# Reshaping an antibody Fv against flagellar protein FliT

The surface that this antibody covered was mostly helical, a mixture of hydrophobic and charged side chains with a stretch of loop alongside. It belongs to the flagellar protein FliT from a Chlamydiia bacterium. Every structure and effect on binding described here came from computation rather than experiment.

Target sequence: MEKLFYEIESTIDQLISNAQVLHRIAFDEGYADESDALRKMQESLLCRLIERDQQLEAFGLKDNLTEKFQIIEEKLSYFSHLNHQLVNKTFQHYSKS

Starting antibody: VH: QVQLVQSGAEVKKPGSSVKVSCKASGGSRIDYYISWVRQAPGQGLEWMGWITLISGRTNYAQKFQGRVIITADESSNTAYMELNSLKSEDTAVYYCAKQYLIIDDDDTDEAPPDGLIWGQGTMVTVSS VL: DIVLTQTPLSLPVSLGDQASISCRSSQSLGLLRILAFLHWYLQKPGQSPKLLIYKASNRESGVPDRFSGSGSGTDFTLKISRVEAEDLGVYFCSQALLLQPITFGAGTKLELK

This is the structural model for those sequences.
């Protein structure tokens, strides 16, 4: 069961790293191909995270490891913050004339 | 600013297929995905499946698995829903809807809406 | 899978009445629960659903302040402080988690007595 938590944390770490790079290169036409690849990677990592979370729900493990849950929730919140900033940048970029 | 425009109403015979289009304009396709939802006369909303516009990844509701095909043309920013082996109970309005990938919205003044933005609907009538 | 239970299914009112609609979620216990948001939609006859309240309590742009949403966890409420004729229609709650099936309540028809 600790293996599943490790996989979830690793997936969130990859989401964070991916979002940090996207944050730097989004809307830079010199990096359009890289930006597109990173967005595809974000989608794939989110699907993976969802699958792992469904496995946790099936086992009921989230009640057992409070400290690991706190670390994972903090990282997920940080990813959520980065993603919100990217969505806002995207919205502002295409909404302004 | 994203708008969804669907193809026009269709009348079909039982056993045939229908393909409804949904063209998205404005915004980045990378930041959202398209769901298909139907509503039979006088009934509630029924989710059929979704597709991501960036990669074409799909997910289908079990009820429609094997009969529904959802596709996208990335170059035209258009999604399609094809429903095969039509029956009279498939008579419904078919909607496309998009959702942004918004996970946390602590800055509400500048964030886009965090819900579904719906197309106008496509009436599909299946009759003998 | 999340199940959303709306009550009542039909809510007859007089204009000027206060109205209250409930939505109860069979909440997921997964870590991604912080990403699952409840939304409210109004569907008028012959129209597509329109977003009314997002993330339980935030009014969409152009929605009058007589609409309010509240609740958290599994129990959510939509209130209309003073019903007007334009508020009549079917109200749906919906809960979506990213890249998951979308769940809808069965709907509440707000109609004149």
């Amino acid at each position: 069961m600790e293996k599943l938590f490790y996989e979830i944390e690793s997936t969130i770490d990859q989401l964070i790293s991916n979002a940090q790079v996207l944050h730097r290169i989004a809307f830079d036409e010199g990096y359009a191909d890289e930006s597109d690849a990173l967005r595809k990677m974000q989608e794939s990592l989110l699907c993976r995270l969802i699958e792992r979370d469904q496995q946790l729900e099936a086992f009921g493990l989230k009640d057992n490891l409070t400290e690991k849950f706190q670390i994972i929730e903090e990282k997920l919140s940080y990813f959520s913050h980065l993603n919100h900033q990217l969505v806002n940048k995207t919205f502002q970029h295409y909404s302004k004339s | 600013q994203v708008q969804l425009v669907q193809s026009g109403a269709e009348v079909k015979k039982p056993g045939s297929s229908v393909k409804v289009s949904c063209k998205a304009s404005g915004g980045s396709r990378i930041d959202y995905y398209i769901s298909w939802v139907r509503q039979a006369p006088g009934q509630g909303l029924e989710w059929m499946g979704w597709i991501t516009l960036i990669s074409g990844r799909t997910n289908y509701a079990q009820k429609f698995q094997g009969r529904v095909i959802i596709t996208a043309d990335e170059s035209s920013n258009t999604a399609y829903m094809e429903l095969n082996s039509l029956k009279s109970e498939d008579t419904a309005v078919y909607y496309c809807a998009k959702q942004y990938l918004i996970i946390d919205d602590d800055d509400t003044d500048e964030a886009p809406p965090d819900g579904l933005i719906w197309g106008q609907g496509t009436m599909v009538t299946v009759s003998s | 899978d999340i199940v959303l239970t709306q009550t009542p299914l039909s809510l007859p009112v007089s204009l000027g009445d206060q109205a209250s609609i409930s939505c109860r979620s069979s909440q997921s216990l997964g870590l991604l629960r912080i990403l699952a948001f409840l939304h409210w939609y109004l569907q008028k006859p012959g129209q597509s659903p329109k977003l009314l309240i997002y993330k339980a309590s935030n009014r969409e742009s152009g929605v009058p302040d007589r609409f309010s949403g509240s609740g958290s966890g599994t129990d959510f409420t939509l209130k209309i402080s003073r019903v007007e004729a334009e508020d009549l229609g079917v109200y749906f709650c919906s809960q979506a988690l990213l890249l998951q099936p979308i769940t809808f309540g069965a709907g509440t028809k707000l109609e004149l007595k």

Numbering runs sequentially along each chain. Antibody residues are marked heavy or light, and the rest are the target's. Each step was compared with the baseline, the best design so far.

## Step 1: aspartate in place of heavy Glu110 and light Leu31

Heavy Glu110, in CDR-H3, hydrogen-bonded to Gln92. Light Leu31, in CDR-L1, packed against Ile8, Phe69 and Ile72, and its backbone bonded to Asp53. Computationally, the variant bound less favorably than the baseline. It had no reliable pose, but placing a charge among hydrophobic residues may have been costly.

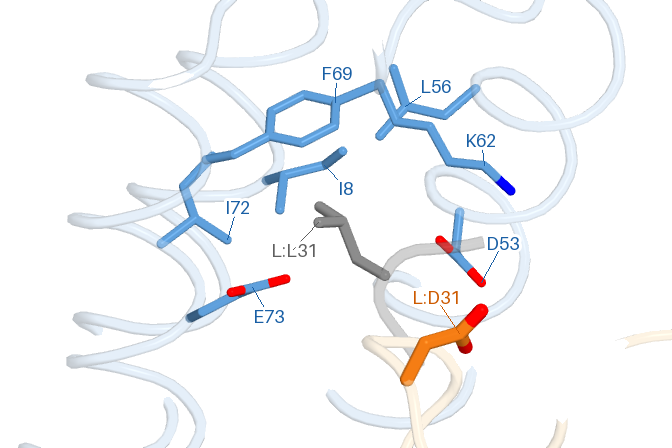
Aspartate in place of light Leu31, overlaid on the earlier pose near Ile8, Phe69 and Ile72, with the old side chain gray, the new orange and the target's residues blue. Dashes in these pictures mark polar contacts in a single prediction; the description keeps to bonds found in a majority of the models.

## Step 2: isoleucine in place of light Leu99

This CDR-L3 leucine grazed Glu43, Leu46, Cys47 and Ile50. The swap was expected to weaken the complex. No dependable pose emerged, and such faint contacts did not explain the loss.

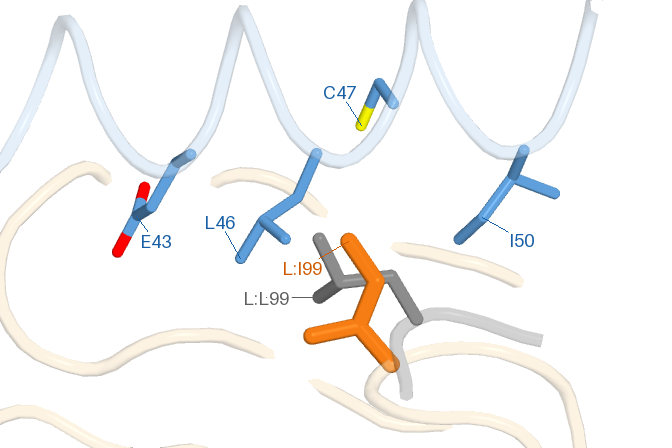
Isoleucine in place of light Leu99, near Glu43, Leu46, Cys47 and Ile50.

## Step 3: leucine in place of heavy Gly27, histidine of heavy Thr52, serine of heavy Ile103, threonine of light Ser28

Heavy Gly27 brushed Tyr94, heavy Thr52 hydrogen-bonded to Glu43, heavy Ile103 packed against Phe79 and Ser80, and light Ser28 bonded to Glu57. Relative to the baseline, these swaps weakened the predicted association. The pose was uncertain, and lost hydrophobic packing at heavy 103 was only one possible cause.

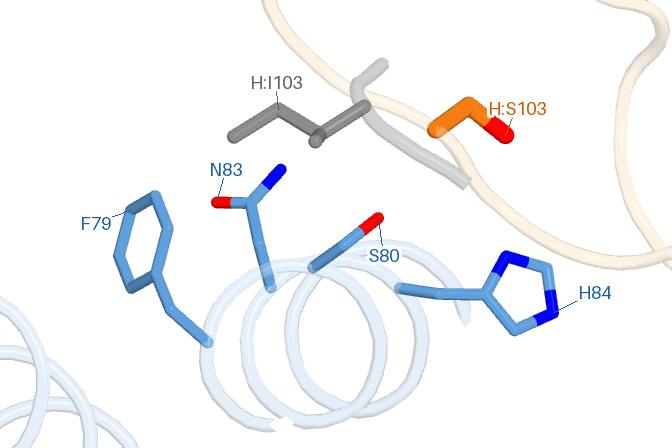
Serine in place of heavy Ile103, near Phe79, Ser80, Asn83 and His84.

## Step 4: glutamate in place of heavy Ser55 and heavy Asp104

Heavy Ser55, in CDR-H2, hydrogen-bonded to Glu43, as the backbone of heavy Asp104 did to Ser80. Introducing the glutamates decreased predicted affinity. No pose could be trusted, though an acid beside Glu43 might have been repelled.

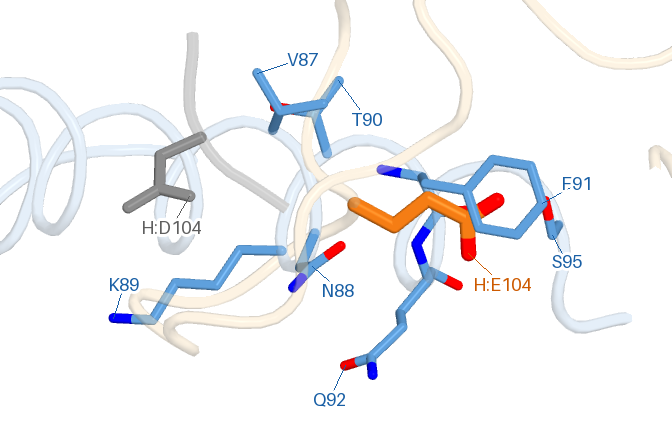
Glutamate in place of heavy Asp104, overlaid on the earlier pose, with Val87, Asn88, Phe91 and Gln92 drawn.

## Step 5: glutamate in place of heavy Ile30, lysine of heavy Ile54

Heavy Ile30 rested against Arg39, and heavy Ile54 against Lys40. Computationally, the pair compared unfavorably with the baseline. The pose was unresolved, but the hydrocarbon stems of these basic residues may have suited nonpolar neighbors better.

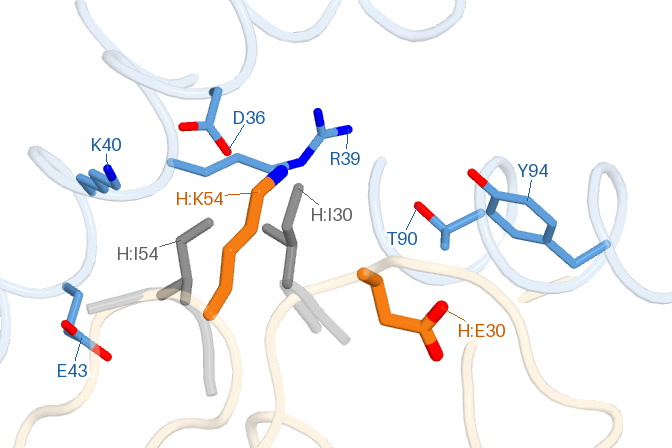
Glutamate in place of heavy Ile30 and lysine in place of heavy Ile54, overlaid on the earlier pose near Arg39 and Lys40.

## Step 6: serine in place of heavy Gly27, arginine of heavy Ser55, alanine of light Gly30, isoleucine of light Leu99

Heavy Ser55 bonded to Glu43. The others made glancing contacts: heavy Gly27 with Tyr94, light Gly30 with Asp53 and Glu57, and light Leu99 around Ile50. A weaker complex was expected, and no reliable pose was found. The isoleucine had already fared poorly alone, so little could be inferred about its companions.

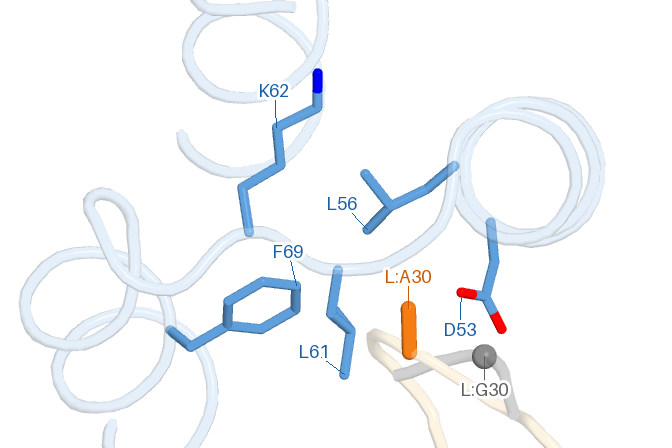
Alanine in place of light Gly30, near Asp53, Leu56 and Lys62.

## Step 7: lysine in place of heavy Asp31, tyrosine of heavy Asp104, threonine of light Leu29, valine of light Leu31

Heavy Asp31 skimmed Arg39 and Thr90, and heavy Asp104 had its backbone bond to Ser80. Light Leu29 held Lys62, while light Leu31 sat against Ile8, Phe69 and Ile72. Together, the swaps weakened the modelled association. With no dependable pose, repulsion from Arg39 and the shorter reach of valine remained guesses.

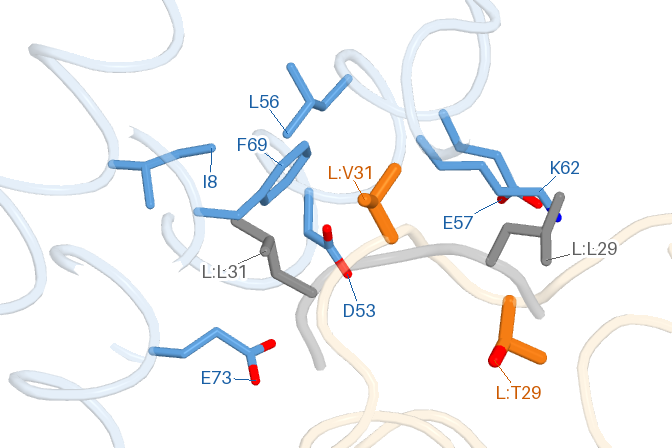
Valine in place of light Leu31 and threonine in place of light Leu29, near Ile8, Lys62 and Phe69.

## Step 8: isoleucine in place of heavy Asp105

This CDR-H3 aspartate made only faint contact with His84. Introducing isoleucine greatly increased predicted affinity, and the variant became the baseline.

The new side chain packed against Ser77 and Ser80. Heavy Tyr100 gained contact with Val87, heavy Ile102 with His84 and heavy Ile54 with Arg39, although the bonds from heavy Asp104 to Ser80 and heavy Glu110 to Gln92 disappeared. Small serines leave room on a helix face, and isoleucine probably covered it without the cost of stripping water from a charge.

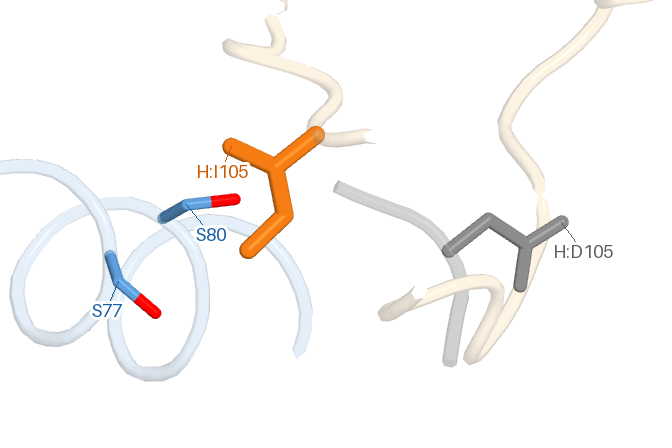
Isoleucine in place of heavy Asp105, beside Ser77 and Ser80, with the old binder overlaid on the new pose.

## Step 9: phenylalanine in place of heavy Ser28

In the new baseline, this CDR-H1 serine lay against Thr90 and Tyr94. Computationally, the variant bound far less favorably. Phenylalanine found no lasting contact, and both the salt bridge from heavy Asp31 to Arg39 and the backbone bond from heavy Leu101 to Asn83 were lost. The ring was probably too bulky for this spot.

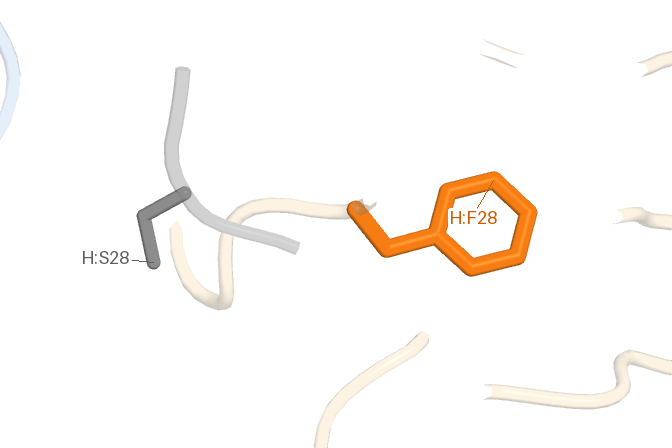
Phenylalanine in place of heavy Ser28, with the old binder overlaid on the new pose and no target residue close enough to draw.

## Step 10: valine in place of heavy Thr52, arginine of heavy Ser55

Both original residues hydrogen-bonded to Glu43. The swaps were expected to weaken the complex sharply. No credible pose remained, but the carboxylate had presumably relied on the small hydroxyl donors, and arginine apparently did not compensate.

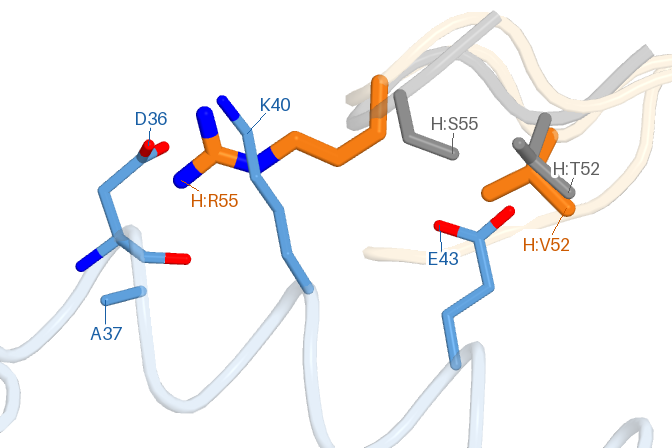
Valine in place of heavy Thr52 and arginine in place of heavy Ser55, overlaid on the earlier pose near Lys40 and Glu43.

## Step 11: proline in place of heavy Ser28, valine of heavy Ile103

Heavy Ser28 touched Thr90 and Tyr94. Heavy Ile103 packed against Leu46, Leu76 and Phe79, with backbone bonds to Ser80 and Asn83. Relative to the baseline, the pair strengthened the predicted association, and both were carried forward.

Proline added contact with Phe91, and the backbone of heavy Gly27 bonded to Tyr94. Valine gave up Leu76 but packed against Ser80 and added a backbone bond to His84. Compact side chains may have let both loops settle closer, though neither swap was tested alone.

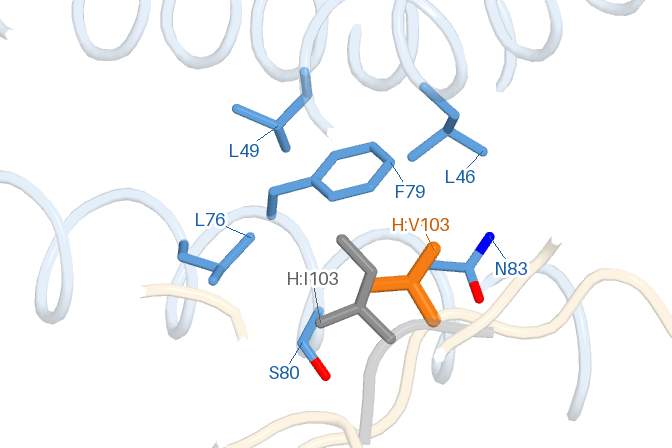
Valine in place of heavy Ile103, near Leu46, Phe79, Ser80 and Asn83.

## Step 12: proline in place of light Leu29, isoleucine of light Leu98

The backbone of light Leu29 now bonded to Glu57, while light Leu98 grazed Leu46 and Ile50. Introducing the pair left predicted affinity about the same, and the baseline stayed. Proline bonded through its backbone to Lys62 instead, and isoleucine kept the same faint contacts, suggesting an even trade.

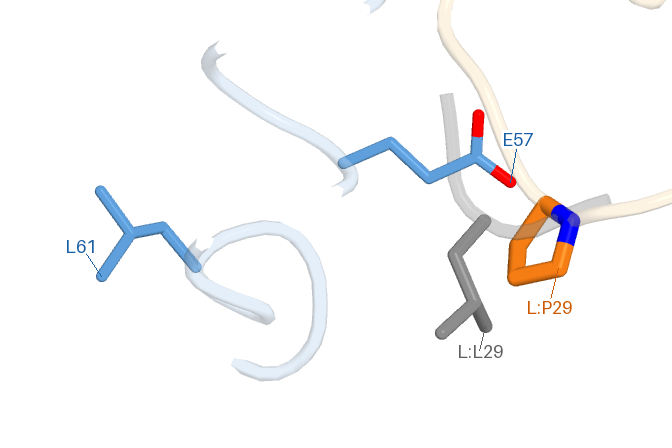
Proline in place of light Leu29, near Glu57 and Leu61.

## Step 13: threonine in place of heavy Arg29, valine of heavy Ile105, phenylalanine of light Leu29, tyrosine of light Leu98

Heavy Arg29 brushed Thr90, and heavy Ile105 covered Ser77 and Ser80. Light Leu29 bonded to Glu57, and light Leu98 skimmed Leu46 and Ile50. Computationally, this variant compared unfavorably with the baseline.

Tyrosine packed against Leu46 and Ile50, and threonine changed little. However, valine no longer reached Ser77, phenylalanine only grazed Glu57, and heavy Glu110 lost a backbone bond to Asn88. These losses may have outweighed the added packing.

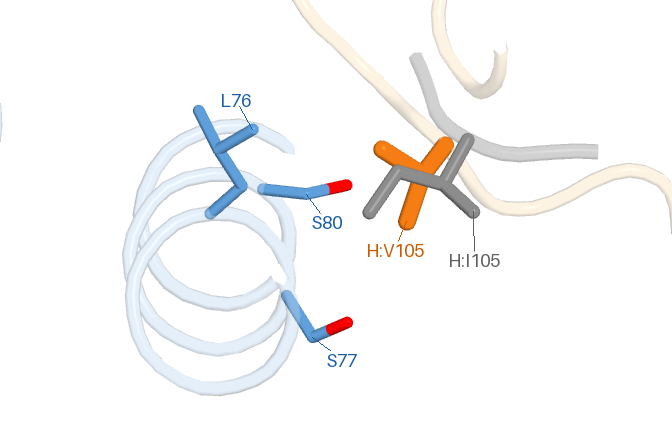
Valine in place of heavy Ile105, near Leu76, Ser77 and Ser80.

## Step 14: leucine in place of heavy Pro28

The proline nestled against Thr90, Phe91 and Tyr94. Leucine was expected to weaken the complex severely. It made no steady contact, heavy Gly27 lost its bond to Tyr94, and heavy Ile30 moved from Thr90 and Phe91 to Arg39. As with phenylalanine, a larger side chain seemed to dislodge the loop.

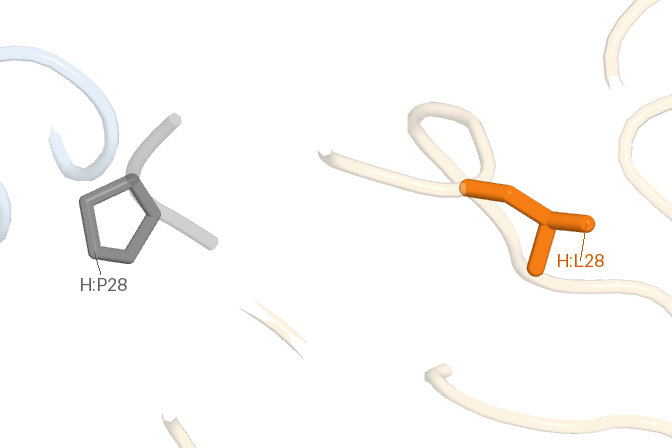
Leucine in place of heavy Pro28, with the old binder overlaid on the new pose and no target residue close enough to draw.

## Step 15: phenylalanine in place of heavy Pro113, proline of light Leu29, serine of light Ile34, tyrosine of light Leu97

Light Leu29 bonded to Glu57, and light Ile34 packed against Leu76. Heavy Pro113 and light Leu97 had no steady contacts. Relative to the baseline, the swaps strengthened the predicted association and were kept.

None of the new residues touched the target consistently. Light Leu31, however, gained packing against Leu49, Ile50 and Leu76, while heavy Ile105 and heavy Glu110 lost backbone bonds. The benefit may have come indirectly from a reshaped CDR-L1, and no single swap could be credited.

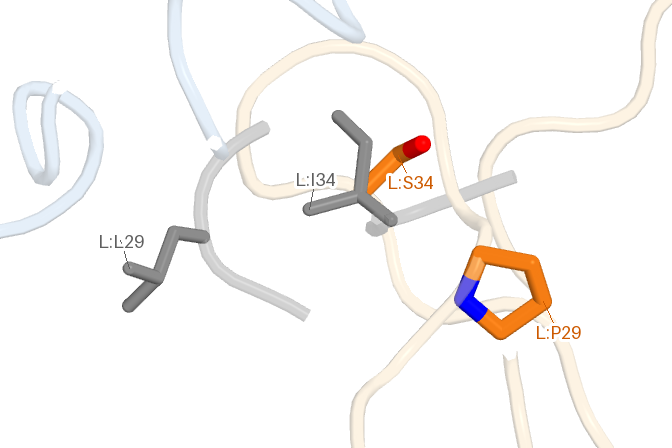
Proline in place of light Leu29 and serine in place of light Ile34, with the old binder overlaid on the new pose and no target residue close enough to draw.

## The resulting design

Step 15 gave the best design, with a confidently modelled interface and far better predicted binding than the start. It carried heavy Pro28, Val103, Ile105 and Phe113, with light Pro29, Ser34 and Tyr97.

Final antibody: VH: QVQLVQSGAEVKKPGSSVKVSCKASGGPRIDYYISWVRQAPGQGLEWMGWITLISGRTNYAQKFQGRVIITADESSNTAYMELNSLKSEDTAVYYCAKQYLIVDIDDTDEAPFDGLIWGQGTMVTVSS VL: DIVLTQTPLSLPVSLGDQASISCRSSQSPGLLRSLAFLHWYLQKPGQSPKLLIYKASNRESGVPDRFSGSGSGTDFTLKISRVEAEDLGVYFCSQAYLLQPITFGAGTKLELK

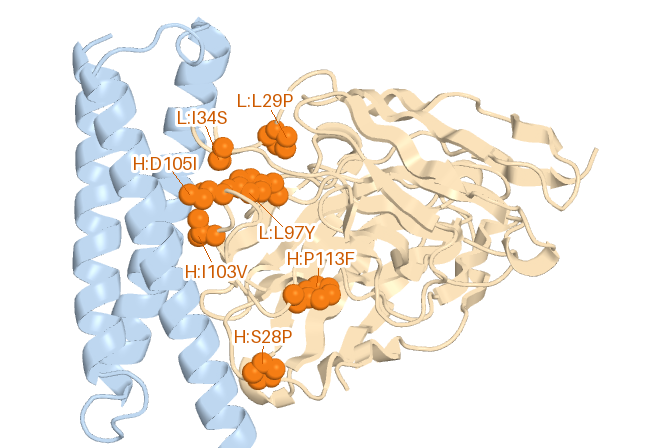
The whole final complex, with the target pale blue, the binder pale orange and the side chains that differ from the start as orange spheres.

## What FliT wants from a binder

The predictions favored hydrophobic side chains in CDR-H3. The clearest case was isoleucine at heavy 105, covering Leu76, Ser77 and Ser80. Beside it, valine at heavy 103 met Leu46 and Phe79 while its backbone bonded to the helix.

They also favored a compact residue at heavy 28, with proline against Phe91 and Tyr94. The best design retained small hydroxyl donors at heavy 52 and 55 for Glu43, and salt bridges from heavy Asp31 to Arg39, heavy Arg57 to Glu43 and light Arg33 to Glu73. Light Leu31 and Leu32 covered the hydrophobic patch formed by Leu49, Ile50, Phe69, Ile72 and Leu76.

Single swaps argued against phenylalanine or leucine at heavy 28, aspartate at heavy 105 and isoleucine at light 99. Less certainly, because the swaps came in groups, the predictions discouraged removing the hydroxyls beside Glu43 or putting charges at heavy 30, heavy 54 and light 31.